The target was LptC from Hymenobacter, a periplasmic component of the ABC transporter that exports lipopolysaccharide; the sequence used may represent a single domain. Its binding site consisted mainly of β-strand residues, with some flanking loops. All structures and outcomes described here were computed, and none rests on a binding measurement.

Target sequence: MREFRIWIGLGLALVGCQKQEADPTKKVKYEGPMMETTNVLTFVSDSAKLQVKLTAPLQQQFESGDVVYPKSVKLLFYSKDGQTVVNTITGDYGKQEKSKGLYSLRGHVRVKNEPKQQTLQTEELFYDQQRLLIYTKPEMYVHIETPTDTVDGYGLEADQNFTSYKLKKVTGKFSNVTETTTP

The starting design was a 93-residue minibinder: EIPKILSKVDAKAIFEKAKAQHPDLGEPPYGPVYAEKDDKTGNYEVDLIYLLDDGKVSNVILTLDADGKVLRTIETVGDLKKVHLPPSPYTLN

This is the structural model for those sequences.
Amino acid sequence: MREFRIWIGLGLALVGCQKQEADPTKKVKYEGPMMETTNVLTFVSDSAKLQVKLTAPLQQQFESGDVVYPKSVKLLFYSKDGQTVVNTITGDYGKQEKSKGLYSLRGHVRVKNEPKQQTLQTEELFYDQQRLLIYTKPEMYVHIETPTDTVDGYGLEADQNFTSYKLKKVTGKFSNVTETTTP
Amino acid sequence: EIPKILSKVDAKAIFEKAKAQHPDLGEPPYGPVYAEKDDKTGNYEVDLIYLLDDGKVSNVILTLDADGKVLRTIETVGDLKKVHLPPSPYTLN
Repeated sequence: MREFRIWIGLGLALVGCQKQEADPTKKVKYEGPMMETTNVLTFVSDSAKLQVKLTAPLQQQFESGDVVYPKSVKLLFYSKDGQTVVNTITGDYGKQEKSKGLYSLRGHVRVKNEPKQQTLQTEELFYDQQRLLIYTKPEMYVHIETPTDTVDGYGLEADQNFTSYKLKKVTGKFSNVTETTTP
Repeated sequence: EIPKILSKVDAKAIFEKAKAQHPDLGEPPYGPVYAEKDDKTGNYEVDLIYLLDDGKVSNVILTLDADGKVLRTIETVGDLKKVHLPPSPYTLN
């Protein structure tokens, strides 16, 4: 009477997929994605304050709780009060490792800091949700542009709002980054 | 180390505590579809599915304290292409 038009097809698809398990492998744990969703929009809120908005063409969710975005991903990071976009981050591939609280991005990674009108480009980026820390591996090249300057360096470490950040081995000396001005 | 999967009754119980504090959670048509407890933090994770118009779904994952207070919400809306769920812990009851 209330079940308006819930297409039973979803339930049938679930049963069909489960019955397809003729597993010849000796795998200890289930490894395939449990769920695939397209045209994804994800909101992450902490204590009712929006912290992250994510969009992606494809999301894969795994039994481990890991999430993969194999066809690009866009992330908006909000101010602590949840009302203002502070950073926009894009990459060709994204992964969230649930047990670690860790996001990783690879391929044409771009960060736009909206308040500073600052962009950062690199090939790999990590976000540690527990520490609220954005970083790259120490050897990772990073390129930063502001309206007036360009900076090149290695090994980024920043807070999630880019209020402060550090680079190592800075080479473009036309920037306001602390490592260039205070060696 | 390994999260403890809640029974269907316990999953519903912790979700009802969350709804008491956050009526905006409303009534997912099937109740919680998965829940676990993280023994390290004492927090719960509860998975909900809401059916939206136009063939879209909303998958809501809540992190709750022991009193049902919502600490984190992850809501994903999109077009559900495939579901390859392992046997539900709630169908083993």

The binder's fourth strand lay alongside the target, pairing through backbone hydrogen bonds with a stretch running from target Met34 to Ser47. Binder Glu45 and Arg72 formed salt bridges with target Lys98 and Asp46, respectively. Each new design was made from, and compared with, the best one so far, termed the reference.

The first design, Asp79Ala, was about as likely to bind as the starting reference, by the model. Asp79, on the pairing strand, had hydrogen-bonded to target Thr38 and Asn39. Alanine lost the bond to Asn39 but kept the backbone bonds to Thr38 in a shifted pose, suggesting that the main chain mattered more here than the carboxylate.

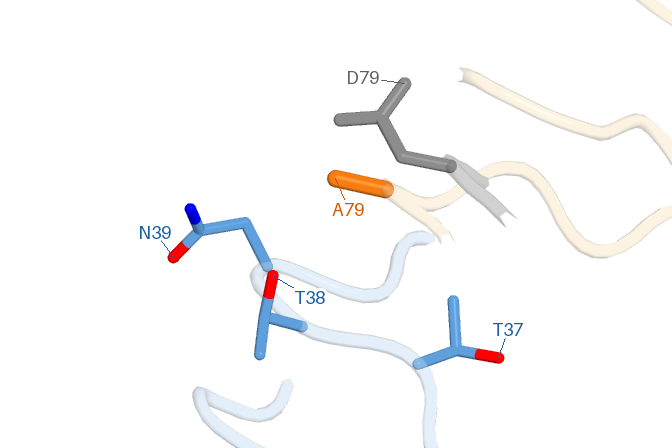
Asp79Ala beside target Thr37, Thr38 and Asn39, with the old side chain in gray, the new one in orange and target residues in blue. In every panel, a dashed line is a polar contact in that particular model; a bond that most other predictions lack is treated as absent in the text.

Thr76Ser, on the same strand, also left predicted binding essentially unchanged. Serine retains the hydroxyl of threonine, and it preserved the hydrogen bond to target Thr42 while also packing against that residue. As the pose moved, binder Pro87 reached target Tyr30 and Asp79 lost a bond to target Thr38. The threonine methyl group appeared dispensable.

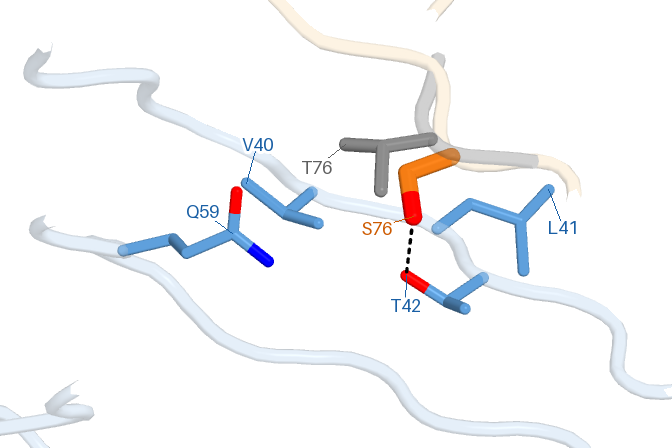
Thr76Ser with target Val40, Leu41, Thr42 and Gln59.

With Leu85Lys, the design was expected to be neither stronger nor weaker. This loop leucine had only grazed target Gln18, and lysine found no lasting partner, so little was gained or lost by introducing a charge.

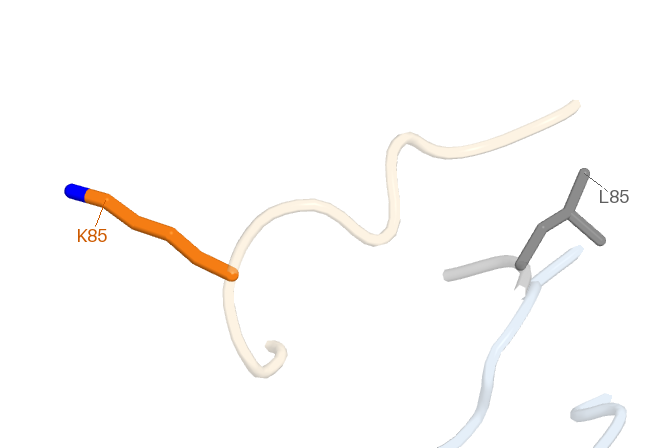
Leu85Lys, with the old binder overlaid on the new pose and no target residue near enough to draw.

Lys81Gln made no appreciable difference to the prediction. Like lysine, glutamine at this strand position paired with the backbone of target Glu36 and packed against Glu36 and Thr38. It added a hydrogen bond to Thr38, but exchanging the positive charge for that bond brought no evident advantage.

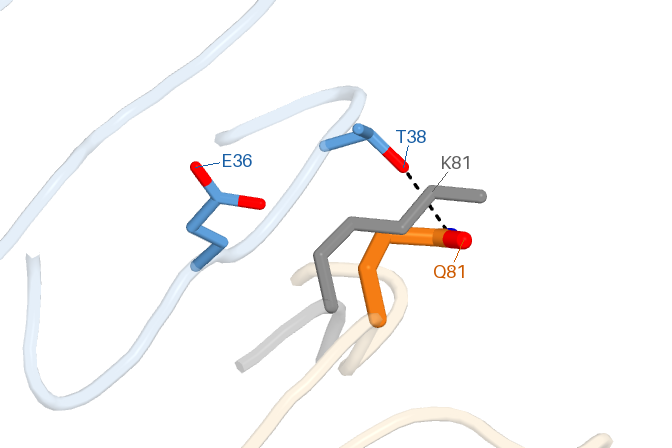
Lys81Gln near target Glu36 and Thr38, with the old binder overlaid on the new pose.

The binder mutation Tyr30Leu gave a design expected to bind about as well as the reference. Neither the aromatic nor the aliphatic side chain made persistent contact with the target from this loop.

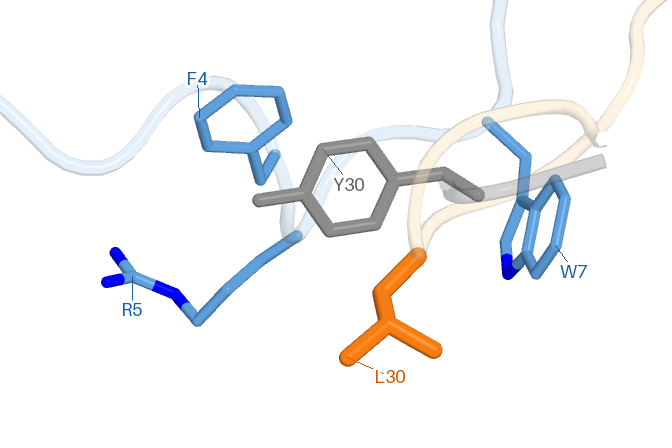
Binder Tyr30Leu with target Phe4, Arg5 and Trp7, the old binder overlaid on the new pose.

For Ile74His, the modelled likelihood of binding again held level. Isoleucine had packed against target Val44 from the pairing strand, and histidine touched both Val44 and Thr42. A flat, polar ring could apparently cover this partly polar surface as adequately as a branched hydrocarbon.

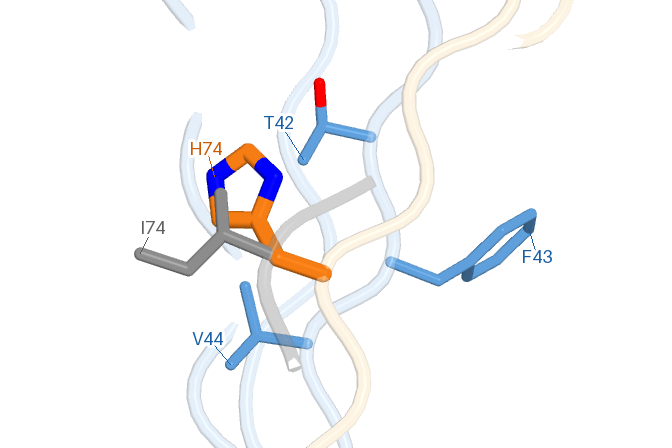
Ile74His opposite target Thr42, Phe43 and Val44.

Thr76Phe was expected to be a much weaker binder. Phenylalanine packed against target Thr42 and Ile8, but it has no polar side-chain group and lost the hydrogen bond to Thr42 that both threonine and serine had made. That loss, or the difficulty of accommodating a large ring beside the paired strands, may have outweighed the new packing.

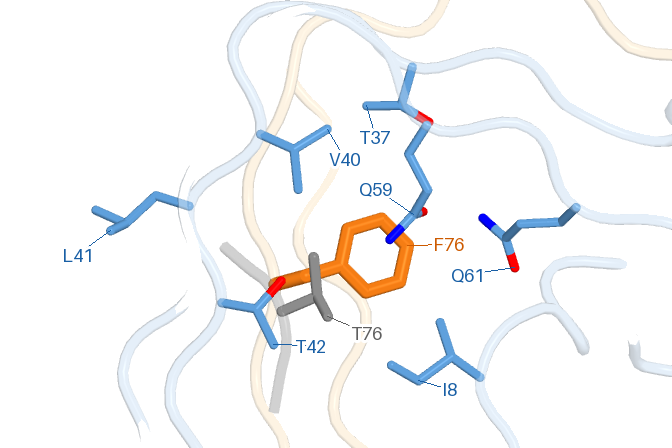
Thr76Phe among target residues including Ile8, Val40, Thr42 and Gln59.

Thr76His, at the same position, was about as likely to bind as the reference, by the model. Histidine kept the hydrogen bond to target Thr42, packed against it and formed another bond with Gln59. Since a fairly large ring was tolerated, the penalty for phenylalanine was more plausibly a matter of lost hydrogen bonding than of bulk alone.

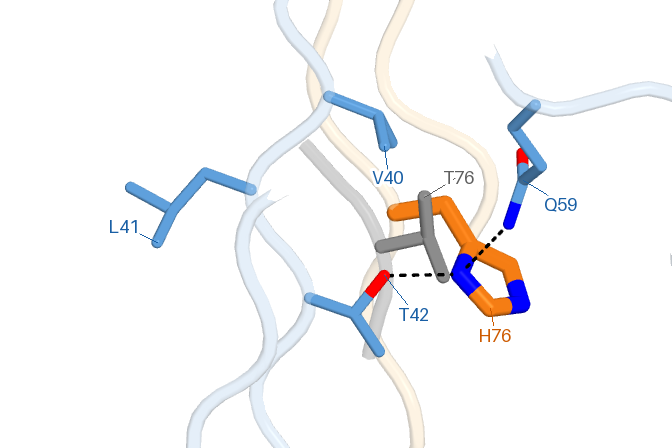
Thr76His with target Val40, Leu41, Thr42 and Gln59.

Predicted binding was indifferent to Val70Leu. Valine, in the loop preceding the pairing strand, had made only marginal contact with target Ser47, and the longer leucine made no consistent contact. None of the mutations up to this point was retained.

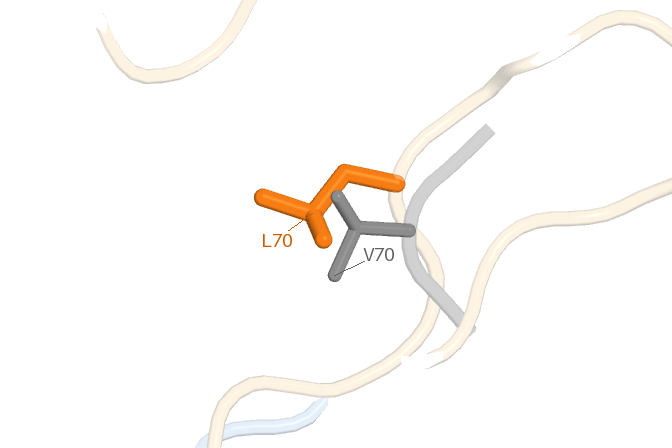
Val70Leu, with no target residue close enough to be shown.

Val83Ile produced a design that was more likely to bind, by the model, and it became the reference. Valine, at the end of the pairing strand, had packed against target Leu14. In the shifted pose, isoleucine instead brushed Met34 and Met35, while binder Asp79 lost one of its bonds to target Thr38. A slightly larger hydrophobic residue may have suited the neighbouring methionines, but such light contacts did not fully explain the gain.

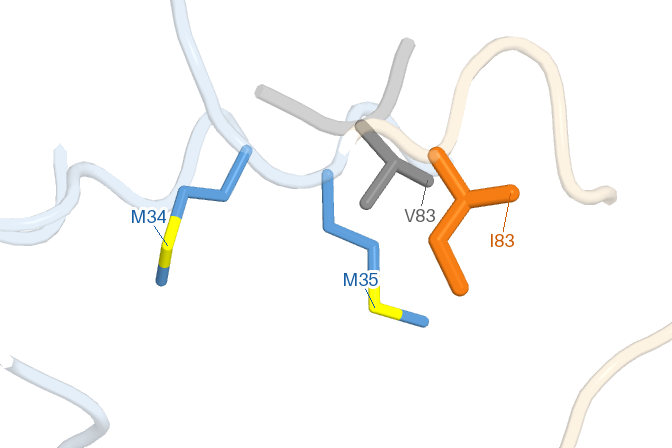
Val83Ile beside target Met34 and Met35, with the old binder overlaid on the new pose.

Added to this reference, Ile5Phe left the expected binding strength much as it was. The position lay in the binder's first helix, where neither side chain engaged the target steadily.

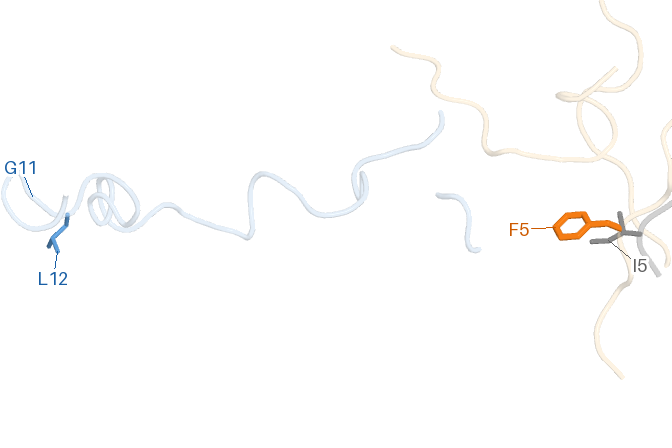
Ile5Phe with target Gly11 and Leu12.

Thr76Phe, repeated in the Ile83 background, was far less likely to bind, by the model. The hydrogen bond to target Thr42 disappeared again, and this time the ring packed against Val40. Binder Val57 also lost its contact with target Met35. The penalty thus recurred with different packing partners, strengthening the inference that position 76 needed a side chain able to hydrogen-bond.

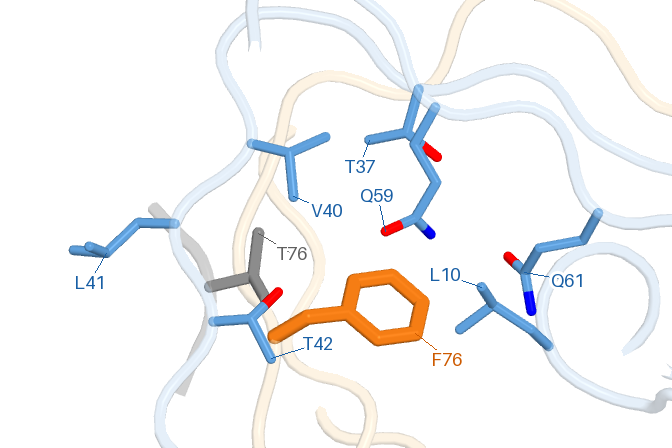
Thr76Phe in the Ile83 background, with target residues including Leu10, Val40, Thr42 and Gln59.

The Ser88Ala design was expected to match the reference. Neither residue held a contact with the target from this loop near the binder's C-terminus, so removing the hydroxyl sacrificed no interface bond.

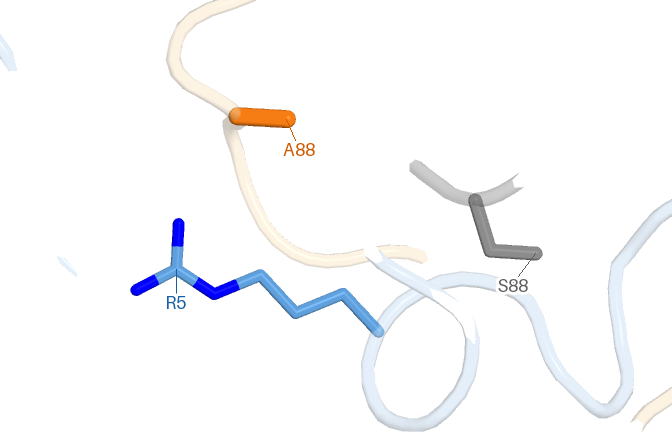
Ser88Ala and target Arg5, with the old binder overlaid on the new pose.

His84Lys likewise had little effect on predicted binding. In the reference, this loop histidine packed against target Tyr30 and made a backbone hydrogen bond with Met34. Lysine preserved both interactions and also lay against Met34, although binder Pro86 lost its own contact with that methionine. The long aliphatic portion of lysine probably substituted for the ring.

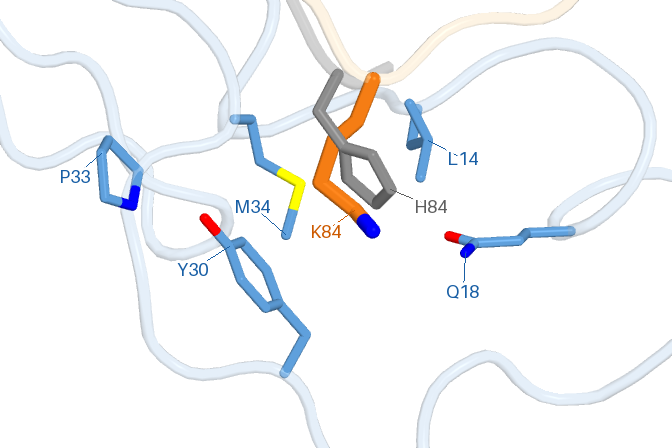
His84Lys with target residues including Tyr30, Pro33 and Met34.

Ser58Leu was expected to be a stronger binder and replaced the reference. Neither serine nor leucine, on the binder's third strand, made steady contact with the target, so the effect was presumably indirect. As the pose shifted, binder Ile49 and Leu85 packed against target Met35, Leu80 lost contact with it, and Asp79 regained its bond to target Thr38. Leucine may have altered packing within the binder so that it presented a better hydrophobic surface to Met35.

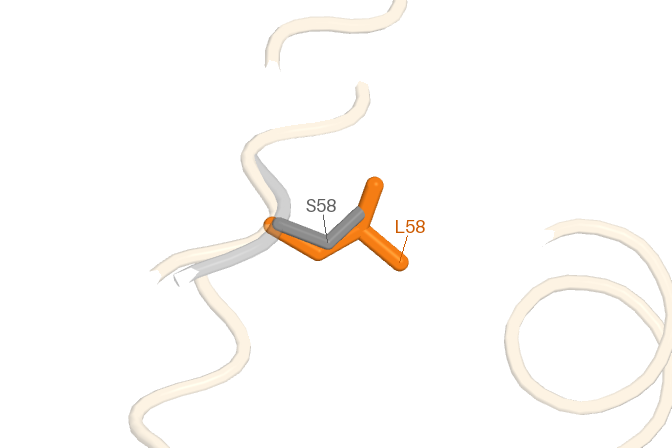
Ser58Leu, with no target residue near enough to appear.

The best design overall therefore carried Val83Ile and Ser58Leu. It had a confidently predicted interface and was more likely to bind than the starting design, by the model.

Final sequence: EIPKILSKVDAKAIFEKAKAQHPDLGEPPYGPVYAEKDDKTGNYEVDLIYLLDDGKVLNVILTLDADGKVLRTIETVGDLKKIHLPPSPYTLN

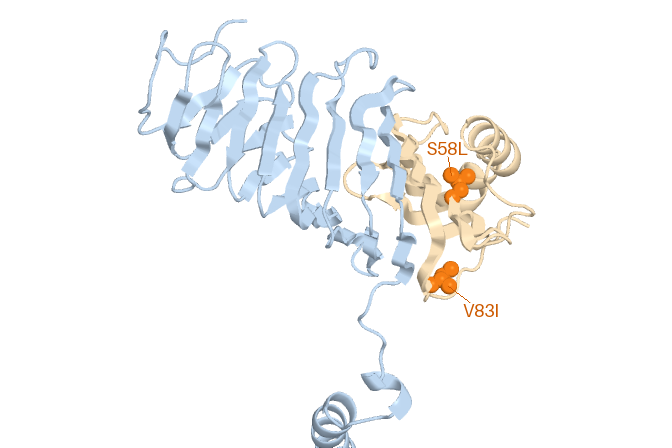
The final complex, with the target in pale blue, the binder in pale orange and the mutated side chains, Leu58 and Ile83, as orange spheres.

Taken together, the predictions favored a binder that paired with the target backbone from Met34 to Ser47, through positions 71, 73, 75, 77, 79, 81, 82 and 84. Side chains at 79, 81 and 84 could be exchanged with that pairing intact, and either isoleucine or histidine at 74 covered target Val44. The salt bridges from binder Glu45 and Arg72 were present in both the starting and final designs, although neither residue was mutated. The clearest preference was at position 76, where threonine, serine or histidine could hydrogen-bond to target Thr42 and phenylalanine was the residue to avoid.

The predictions also favored hydrophobic cover for target Met34 and Met35, supplied in the final design by binder Ile49, Val57, Leu85 and Pro86, with isoleucine preferred to valine at 83 and leucine to serine at 58. Because the pose shifted with every mutation, those two gains could not be assigned to any single contact. Extra hydrogen bonds from positions 76 and 81 offered no predicted benefit, nor did the substitutions at peripheral positions 5, 30, 70 and 88.